How does a small helical protein hold on to a surface that is part grease and part charge? Our target, a bacterial PIN domain-containing protein, offers exposed aromatic and aliphatic side chains with acidic groups close by, and a partner has to accommodate both.

Here is the target: MRLLLDTHAIYWYVEGSPHLSETARSLIQDAANEILISPASCWEVAVKVSIGEMILDRPHEDSLGLMHDDHGFRILPIETAHTAFLGRMPFVPGHKDPFDRLLSAQSLVERAPMVSADAALDAHGVTRIW

And here is the starting binder, a 91-residue minibinder: HQEERRRDAREIRRAVRELLRLVDPDDAEDLQFDAFILVQKVLNNRLDDEETDEIAREAARKLKEQGYSEEVIEVFVQLFLAFVRFMRRLQ

In silico complex, binder last:
């Protein structure tokens, strides 16, 4: 199964955090699943680490490259189909975050359920697993 | 080159903090998203340094038309270029 991780799921998995659900951990660790991460999440990690809102074991860590090399995650590039879908997505009051909207667009276009604890993403119509 | 990656990360940090100081949080988030989209355009089309600089100049012109100050525009361009370098090293 192709699964798209949101930013917190990536972070909690890499850090071994108990905030990651057992369902999410089992799905990510199952070799039958293709685990996708977005450049949007890597941007968010880089920014949050840079401003002190997120702490990684290695402060200068290259999160995309290390996640791909160390965990076998596959990068899902931002393609024209994703941004075209994003442009057609309705704006939902209270759910304006452009990065959340983009991740949701990628999940819907790729038919990749999102591994995320954030129920607010349900407003965008994604299949969410936690 | 981990030293160069650390420099680019510090430049990204500085630029984001300056945006948050210069504009409200919603505008700062929108500017970051705009920069992110332009970075993906550069990477996906494998643009060279000259083409990347032209993208930066075009973005600066558009932001000026939208009424952003020269200080905000300079920080945006710094963020965009630093992130392009940072992401190229991931690939």
């Amino acid at each position: 199964m192709r699964l798209l991780l949101d930013t917190h799921a990536i972070y909690w998995y890499v850090e071994g955090s108990p905030h990651l659900s057992e369902t999410a951990r089992s799905l990510i660790q199952d070799a039958a699943n293709e685990i996708l991460i977005s450049p949007a999440s890597c941007w968010e990690v880089a920014v949050k680490v840079s401003i002190g809102e997120m702490i990684l074991d290695r402060p200068h860590e290259d999160s995309l490259g290390l996640m791909h090399d160390d965990h076998g995650f596959r990068i899902l590039p931002i393609e024209t189909a994703h941004t075209a879908f994003l442009g057609r997505m309705p704006f939902v009051p209270g759910h304006k975050d452009p990065f959340d909207r983009l991740l949701s667009a990628q999940s819907l276009v790729e038919r990749a359920p999102m591994v995320s604890a954030d129920a607010a993403l349900d407003a965008h119509g994604v299949t969410r697993i936690w | 080159h981990q030293e160069e990656r650390r420099r680019d990360a510090r430049e990204i940090r500085r630029a984001v903090r300056e945006l948050l100081r210069l504009v409200d949080p919603d505008d700062a988030e929108d500017l970051q998203f705009d920069a992110f989209i332009l970075v993906q355009k550069v990477l996906n089309n494998r643009l060279d340094d000259e083409e990347t600089d032209e993208i930066a100049r075009e973005a600066a012109r558009k932001l000026k038309e939208q009424g952003y100050s020269e200080e905000v525009i300079e920080v945006f361009v710094q963020l965009f270029l630093a992130f392009v370098r940072f992401m190229r090293r991931l690939q």

Every structure and outcome we discuss is a computed prediction, with no laboratory measurement behind it.

At the start, the binder's helix 2 lies across the target's Trp43, Ile78, Pro98, Phe99 and Leu102, flanked by helices 1 and 4. Each variant makes replacements in the best design so far and is compared with it.

We begin with Glu29Ser + Leu79Val + Phe83Leu, and predicted binding is reduced. Serine removes a negative charge near the target's Asp97, but only grazes its Pro98. The smaller residues at 79 and 83 still meet the target's Trp43, perhaps less snugly; we cannot separate the three effects.

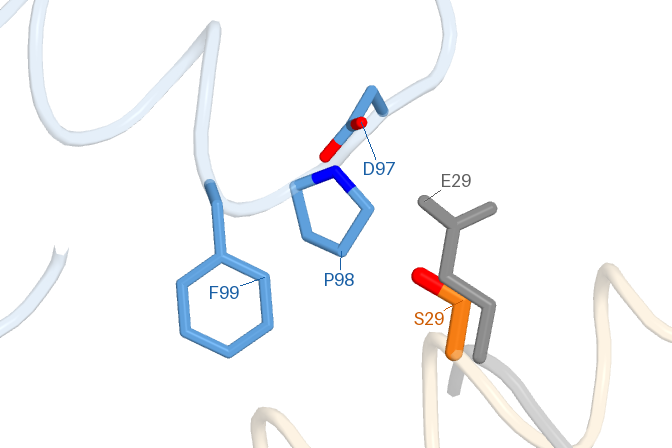
Glu29Ser by the target's Asp97, Pro98 and Phe99, with the old side chain gray, the new one orange and target residues blue. Dashes in these pictures mark polar contacts in a single prediction; some don't hold up in repeat predictions, and the text doesn't count them.

With Ile12His + Phe33Ile, the modelled interaction gets far weaker. The binder's Ile12 has no steady contact to lose, whereas its Phe33 rests against the target's Pro98, Phe99 and Leu102. The variant cannot be placed reliably, so the lost ring is only a suspect.

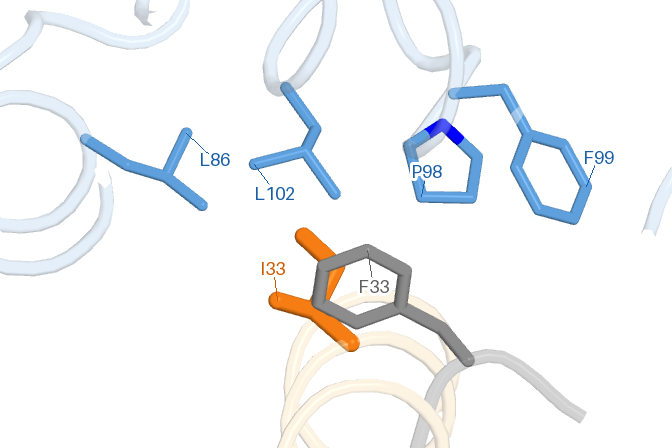
Phe33Ile beside the target's Leu86, Pro98, Phe99 and Leu102.

Glu29Leu + Phe36Tyr is predicted to impair binding severely, and its placement is also uncertain. The binder's Phe36 sits among the target's Pro39, Ala40, Trp43, Ile78, Phe99 and Leu102. A hydroxyl may be costly to bury there, though the leucine could share the blame.

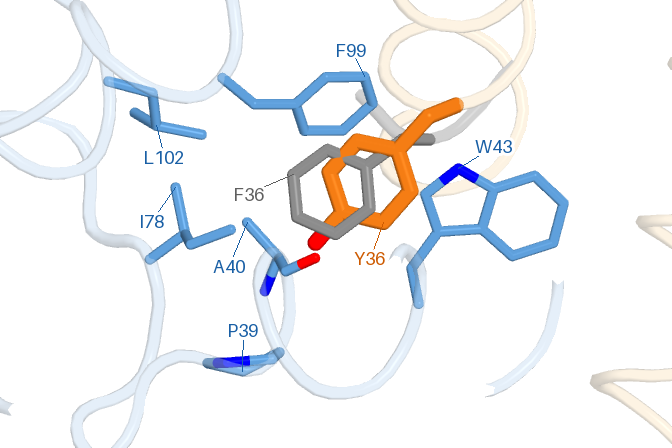
Phe36Tyr among the target's Pro39, Ala40, Trp43, Ile78, Phe99 and Leu102.

Phe33Gly, on its own, is expected to reduce affinity sharply. Glycine hardly reaches the target's Pro98 and Phe99, the binder shifts, and its Asn44 loses a hydrogen bond to the backbone of the target's Ile78. The ring apparently helps seat the whole helix, and glycine's flexibility may add to the damage.

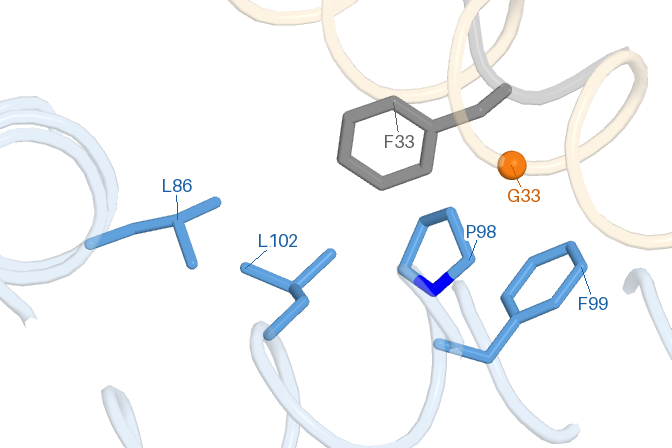
Phe33Gly with the target's Leu86, Pro98, Phe99 and Leu102.

For Phe33Asn + Phe83Tyr, predicted binding is greatly reduced, and no dependable arrangement emerges. Both replacements bring polar groups to nonpolar contacts, at the target's Pro98 and Phe99 and at its Trp43, so either could hurt.

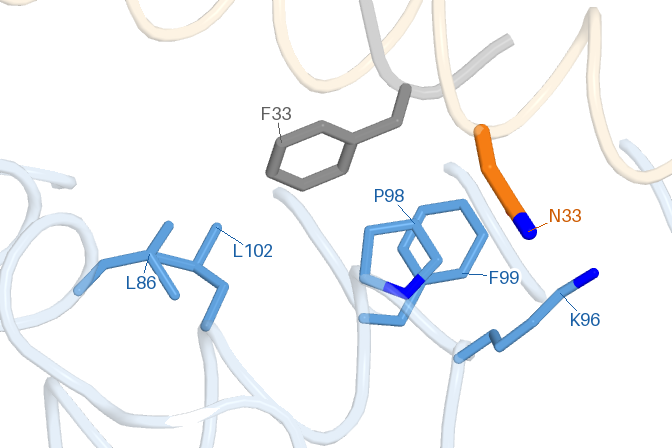
Phe33Asn near the target's Leu86, Lys96, Pro98, Phe99 and Leu102.

Gln32Val + Asn44Glu makes the modelled interaction much weaker. Valine keeps contact with the target's Trp43 and adds its Val47, but glutamate loses the hydrogen bond to the target's Ile78 backbone, and the binder's Phe36 leaves the target's Phe99. Unlike an amide, a carboxylate cannot donate a hydrogen bond, which may be part of the cost.

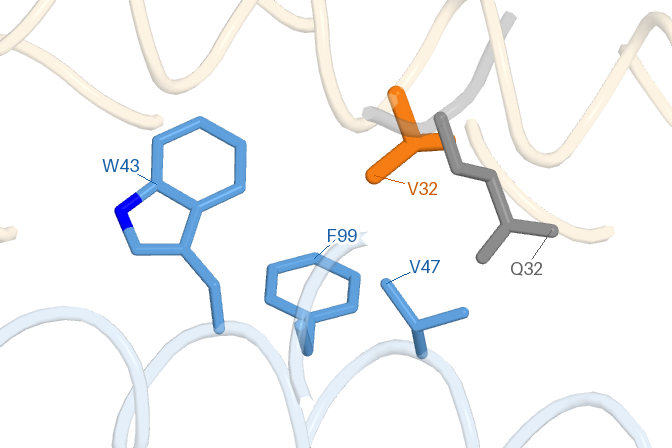
Gln32Val beside the target's Trp43, Val47 and Phe99.

Gln40Lys is predicted to impair binding. Glutamine lies against the target's Ile78; lysine merely brushes its Pro39. Helix 1 gains contacts, but the binder's Asn44 loses its hydrogen bond, and its Gln32 and Phe36 lose some packing. A charge here seems to unsettle helix 2.

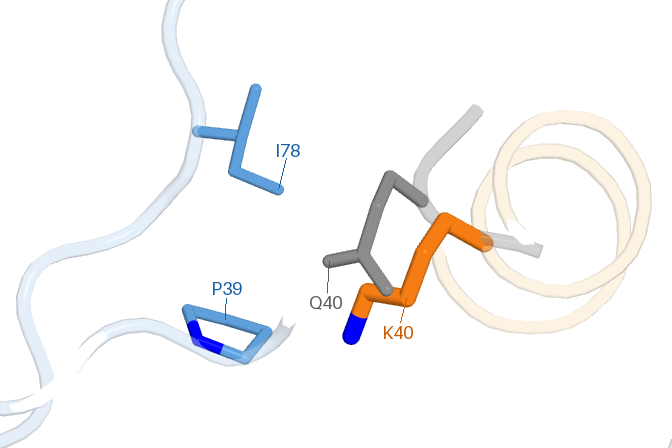
Gln40Lys with the target's Pro39 and Ile78.

Arg5His + Phe33Ile is expected to reduce affinity greatly, leaving the binder's position in doubt. It removes the arginine that pairs with the target's Asp62, along with the ring at 33, whose loss we have seen can be enough.

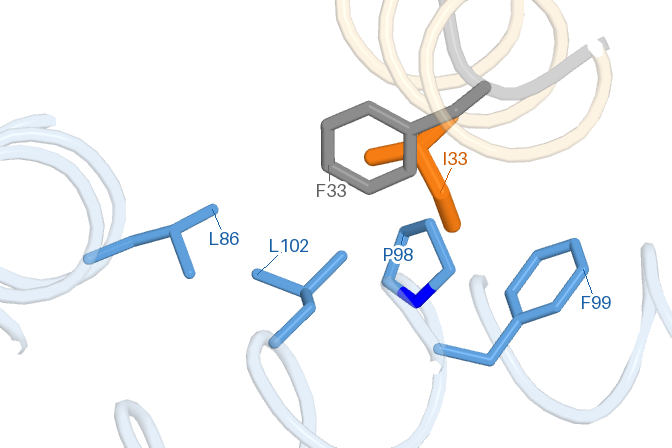
Phe33Ile against the target's Leu86, Pro98, Phe99 and Leu102.

With Met87Asn + Leu90Asn, predicted binding is improved, and we carry both forward. On helix 4, position 87 has no steady target contact before or after, and position 90 only skims the target's Asp62. Polar residues may suit this acidic edge, and the binder's Glu29 now meets the target's Phe99, but the contacts don't really explain the gain.

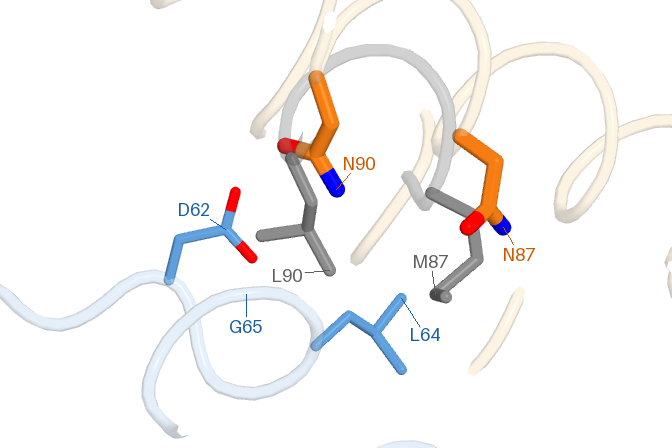
Leu90Asn and Met87Asn near the target's Asp62, Leu64 and Gly65.

Ala9Leu leaves predicted binding essentially unchanged. The longer side chain just reaches the target's Ser50 and Glu61, and a little packing appears elsewhere, without evident benefit. Alanine stays.

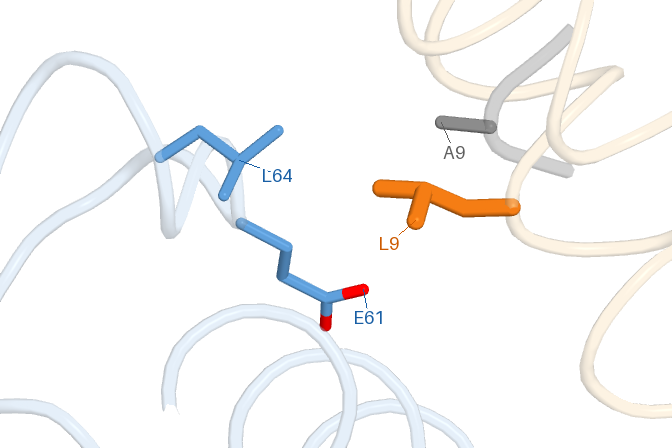
Ala9Leu with the target's Glu61 and Leu64.

Under Leu20Asp + Glu29Ala + Phe83Ile, the modelled interaction gets weaker. Aspartate gives up leucine's contact with the target's Ile51, alanine retreats from its Pro98 and Phe99, and isoleucine keeps its Trp43 but loses its Leu64. Lost nonpolar contact plausibly outweighs any relief from removing the charge at 29.

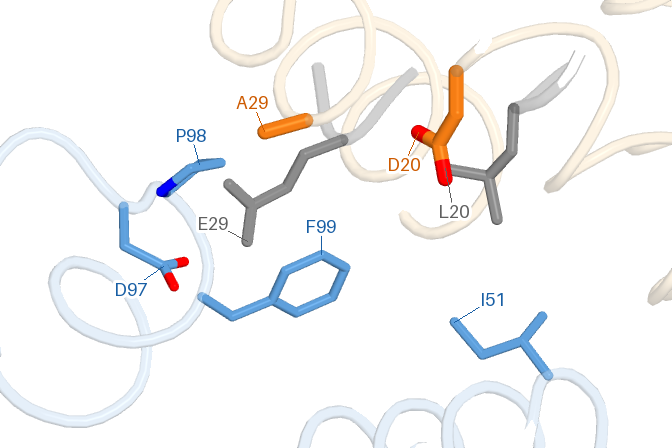
Glu29Ala and Leu20Asp with the target's Ile51, Asp97, Pro98 and Phe99.

Arg89Leu + Asn90Ser makes no real difference to predicted binding and is not kept. Position 89 stays clear of the target, and serine loses only a glancing contact with the target's Asp62.

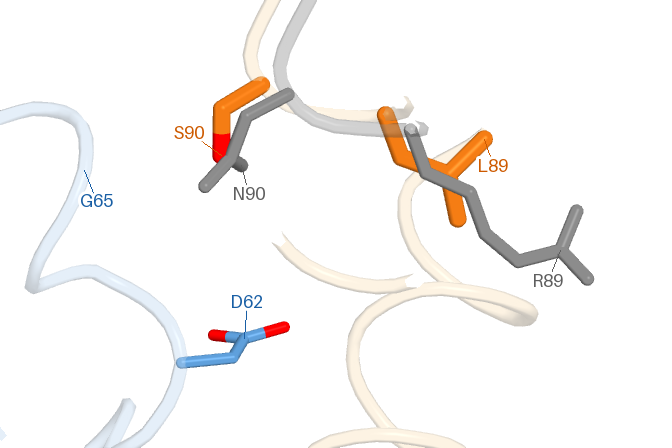
Asn90Ser and Arg89Leu near the target's Asp62 and Gly65.

Phe86Tyr leaves expected affinity about the same. It trades packing against the target's Asp62 and Leu64 for a hydrogen bond to the backbone of its Glu61, apparently an even exchange, so phenylalanine remains.

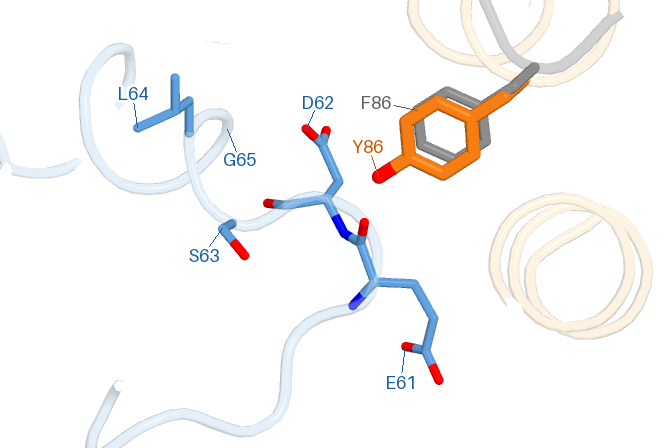
Phe86Tyr beside the target's Glu61, Asp62, Ser63, Leu64 and Gly65.

Phe33Val is predicted to impair binding severely. Valine still meets the target's Pro98 and Phe99, but falls short of its Leu86 and Leu102, which the ring reaches. Being hydrophobic is evidently not enough; size and shape seem to matter too.

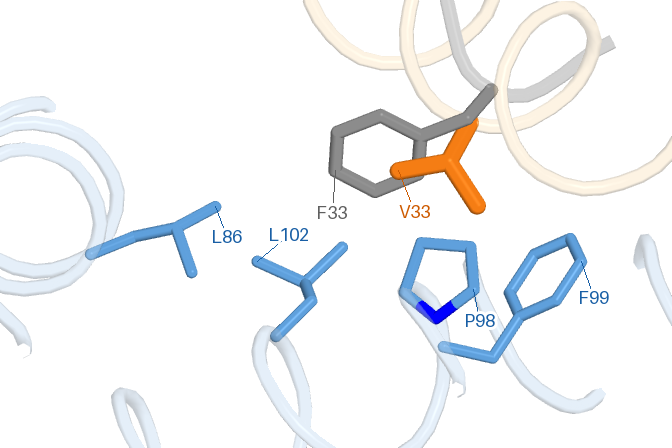
Phe33Val with the target's Leu86, Pro98, Phe99 and Leu102.

With Arg5Tyr + Gln32Phe + Phe36Asp, predicted binding is reduced. The binder sits differently: tyrosine trades the salt bridge to the target's Asp62 for its Gly65, His68 and Ile75, and the new phenylalanine meets its Trp43 and Val47. Aspartate makes almost none of Phe36's contacts, as we might expect of a charge facing a nonpolar patch, though its share of the loss is unknown.

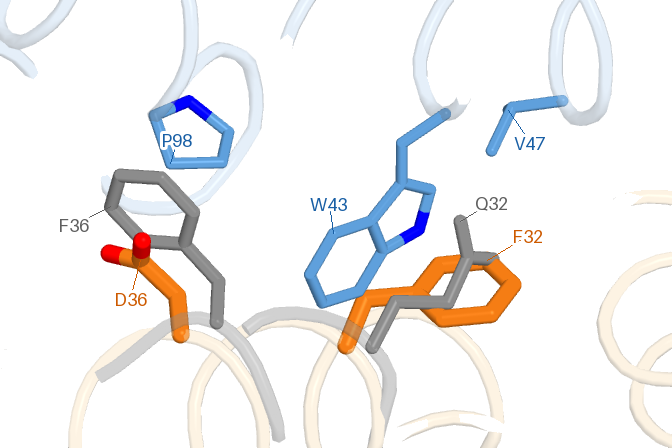
Phe36Asp and Gln32Phe by the target's Trp43, Val47 and Pro98, with the old binder laid onto the new pose.

Glu29Arg is expected to enhance affinity, and it joins the best design so far. Glutamate holds a negative charge near the target's Asp97. Arginine forms salt bridges with both Asp97 and the target's Glu44, while still lying along its Pro98 and Phe99. The likely advantage is that repulsion becomes attraction with no sacrifice of packing, something serine and alanine cannot offer.

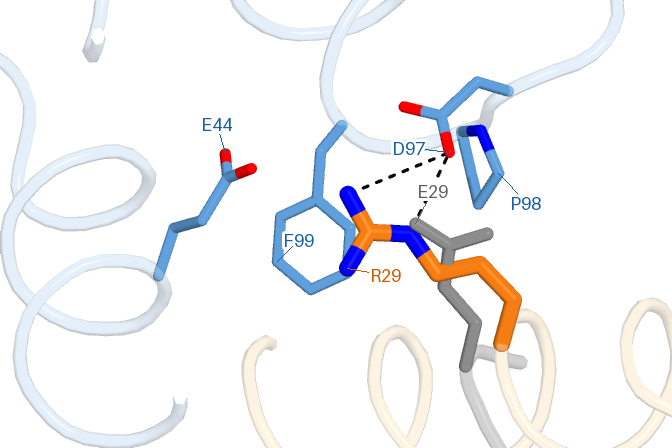
Glu29Arg with the target's Glu44, Asp97, Pro98 and Phe99.

Arg13Lys + Ala28Ser + Phe86Leu makes the modelled interaction stronger, and all three are kept. Lysine stays against the target's Ser50, but loses arginine's hydrogen bond to that backbone and its contact with the target's Ile51. Neither the new serine nor the new leucine touches the target steadily. These contacts do not account for the gain.

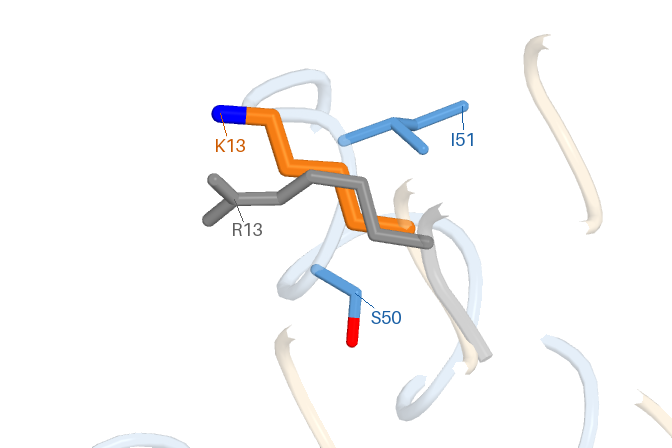
Arg13Lys beside the target's Ser50 and Ile51.

For Gln2Arg + Asp30Phe, predicted binding is about unchanged, and we keep neither. Arginine only grazes the target's Asp62, as glutamine does its Glu61, and phenylalanine's fuller contact with the target's Pro98 brings no net gain for the pair.

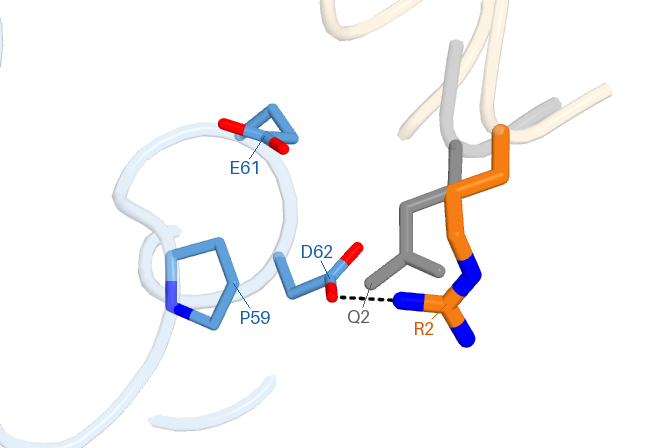
Gln2Arg near the target's Pro59, Glu61 and Asp62.

The best design overall therefore carries Arg13Lys + Ala28Ser + Glu29Arg + Phe86Leu + Met87Asn + Leu90Asn. Its interface is modelled with confidence, and its predicted binding is greatly improved over the start.

Here is its sequence: HQEERRRDAREIKRAVRELLRLVDPDDSRDLQFDAFILVQKVLNNRLDDEETDEIAREAARKLKEQGYSEEVIEVFVQLFLAFVRLNRRNQ

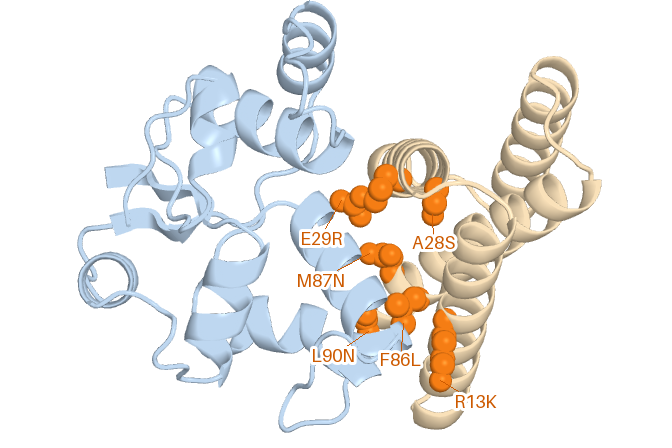
The final complex, target pale blue and binder pale orange, with side chains that differ from the start as orange spheres.

So what does this target want? The predictions favor a binder with phenylalanine at 33, covering the target's Leu86, Pro98, Phe99 and Leu102, and another at 36, spanning its Trp43, Ile78 and Phe99, although 36 is never changed alone. They favor arginine at 29, facing the target's Glu44 and Asp97, and the neutral amides of the binder's Gln40 and Asn44 beside the target's Ile78. Around this center, the binder's Leu79 and Phe83 lean on the target's Trp43, its Val16 meets the target's Val47 and Ile51, and its Arg6 pairs with the target's Glu61.

The predictions argue against a smaller residue at 33 or lysine at 40 and, less directly, against polar groups at 36, an acid at 44 or trimming the residues around the target's Trp43. The rim appears more forgiving, accepting asparagine at binder positions 87 and 90, but an extra contact there need not improve predicted binding.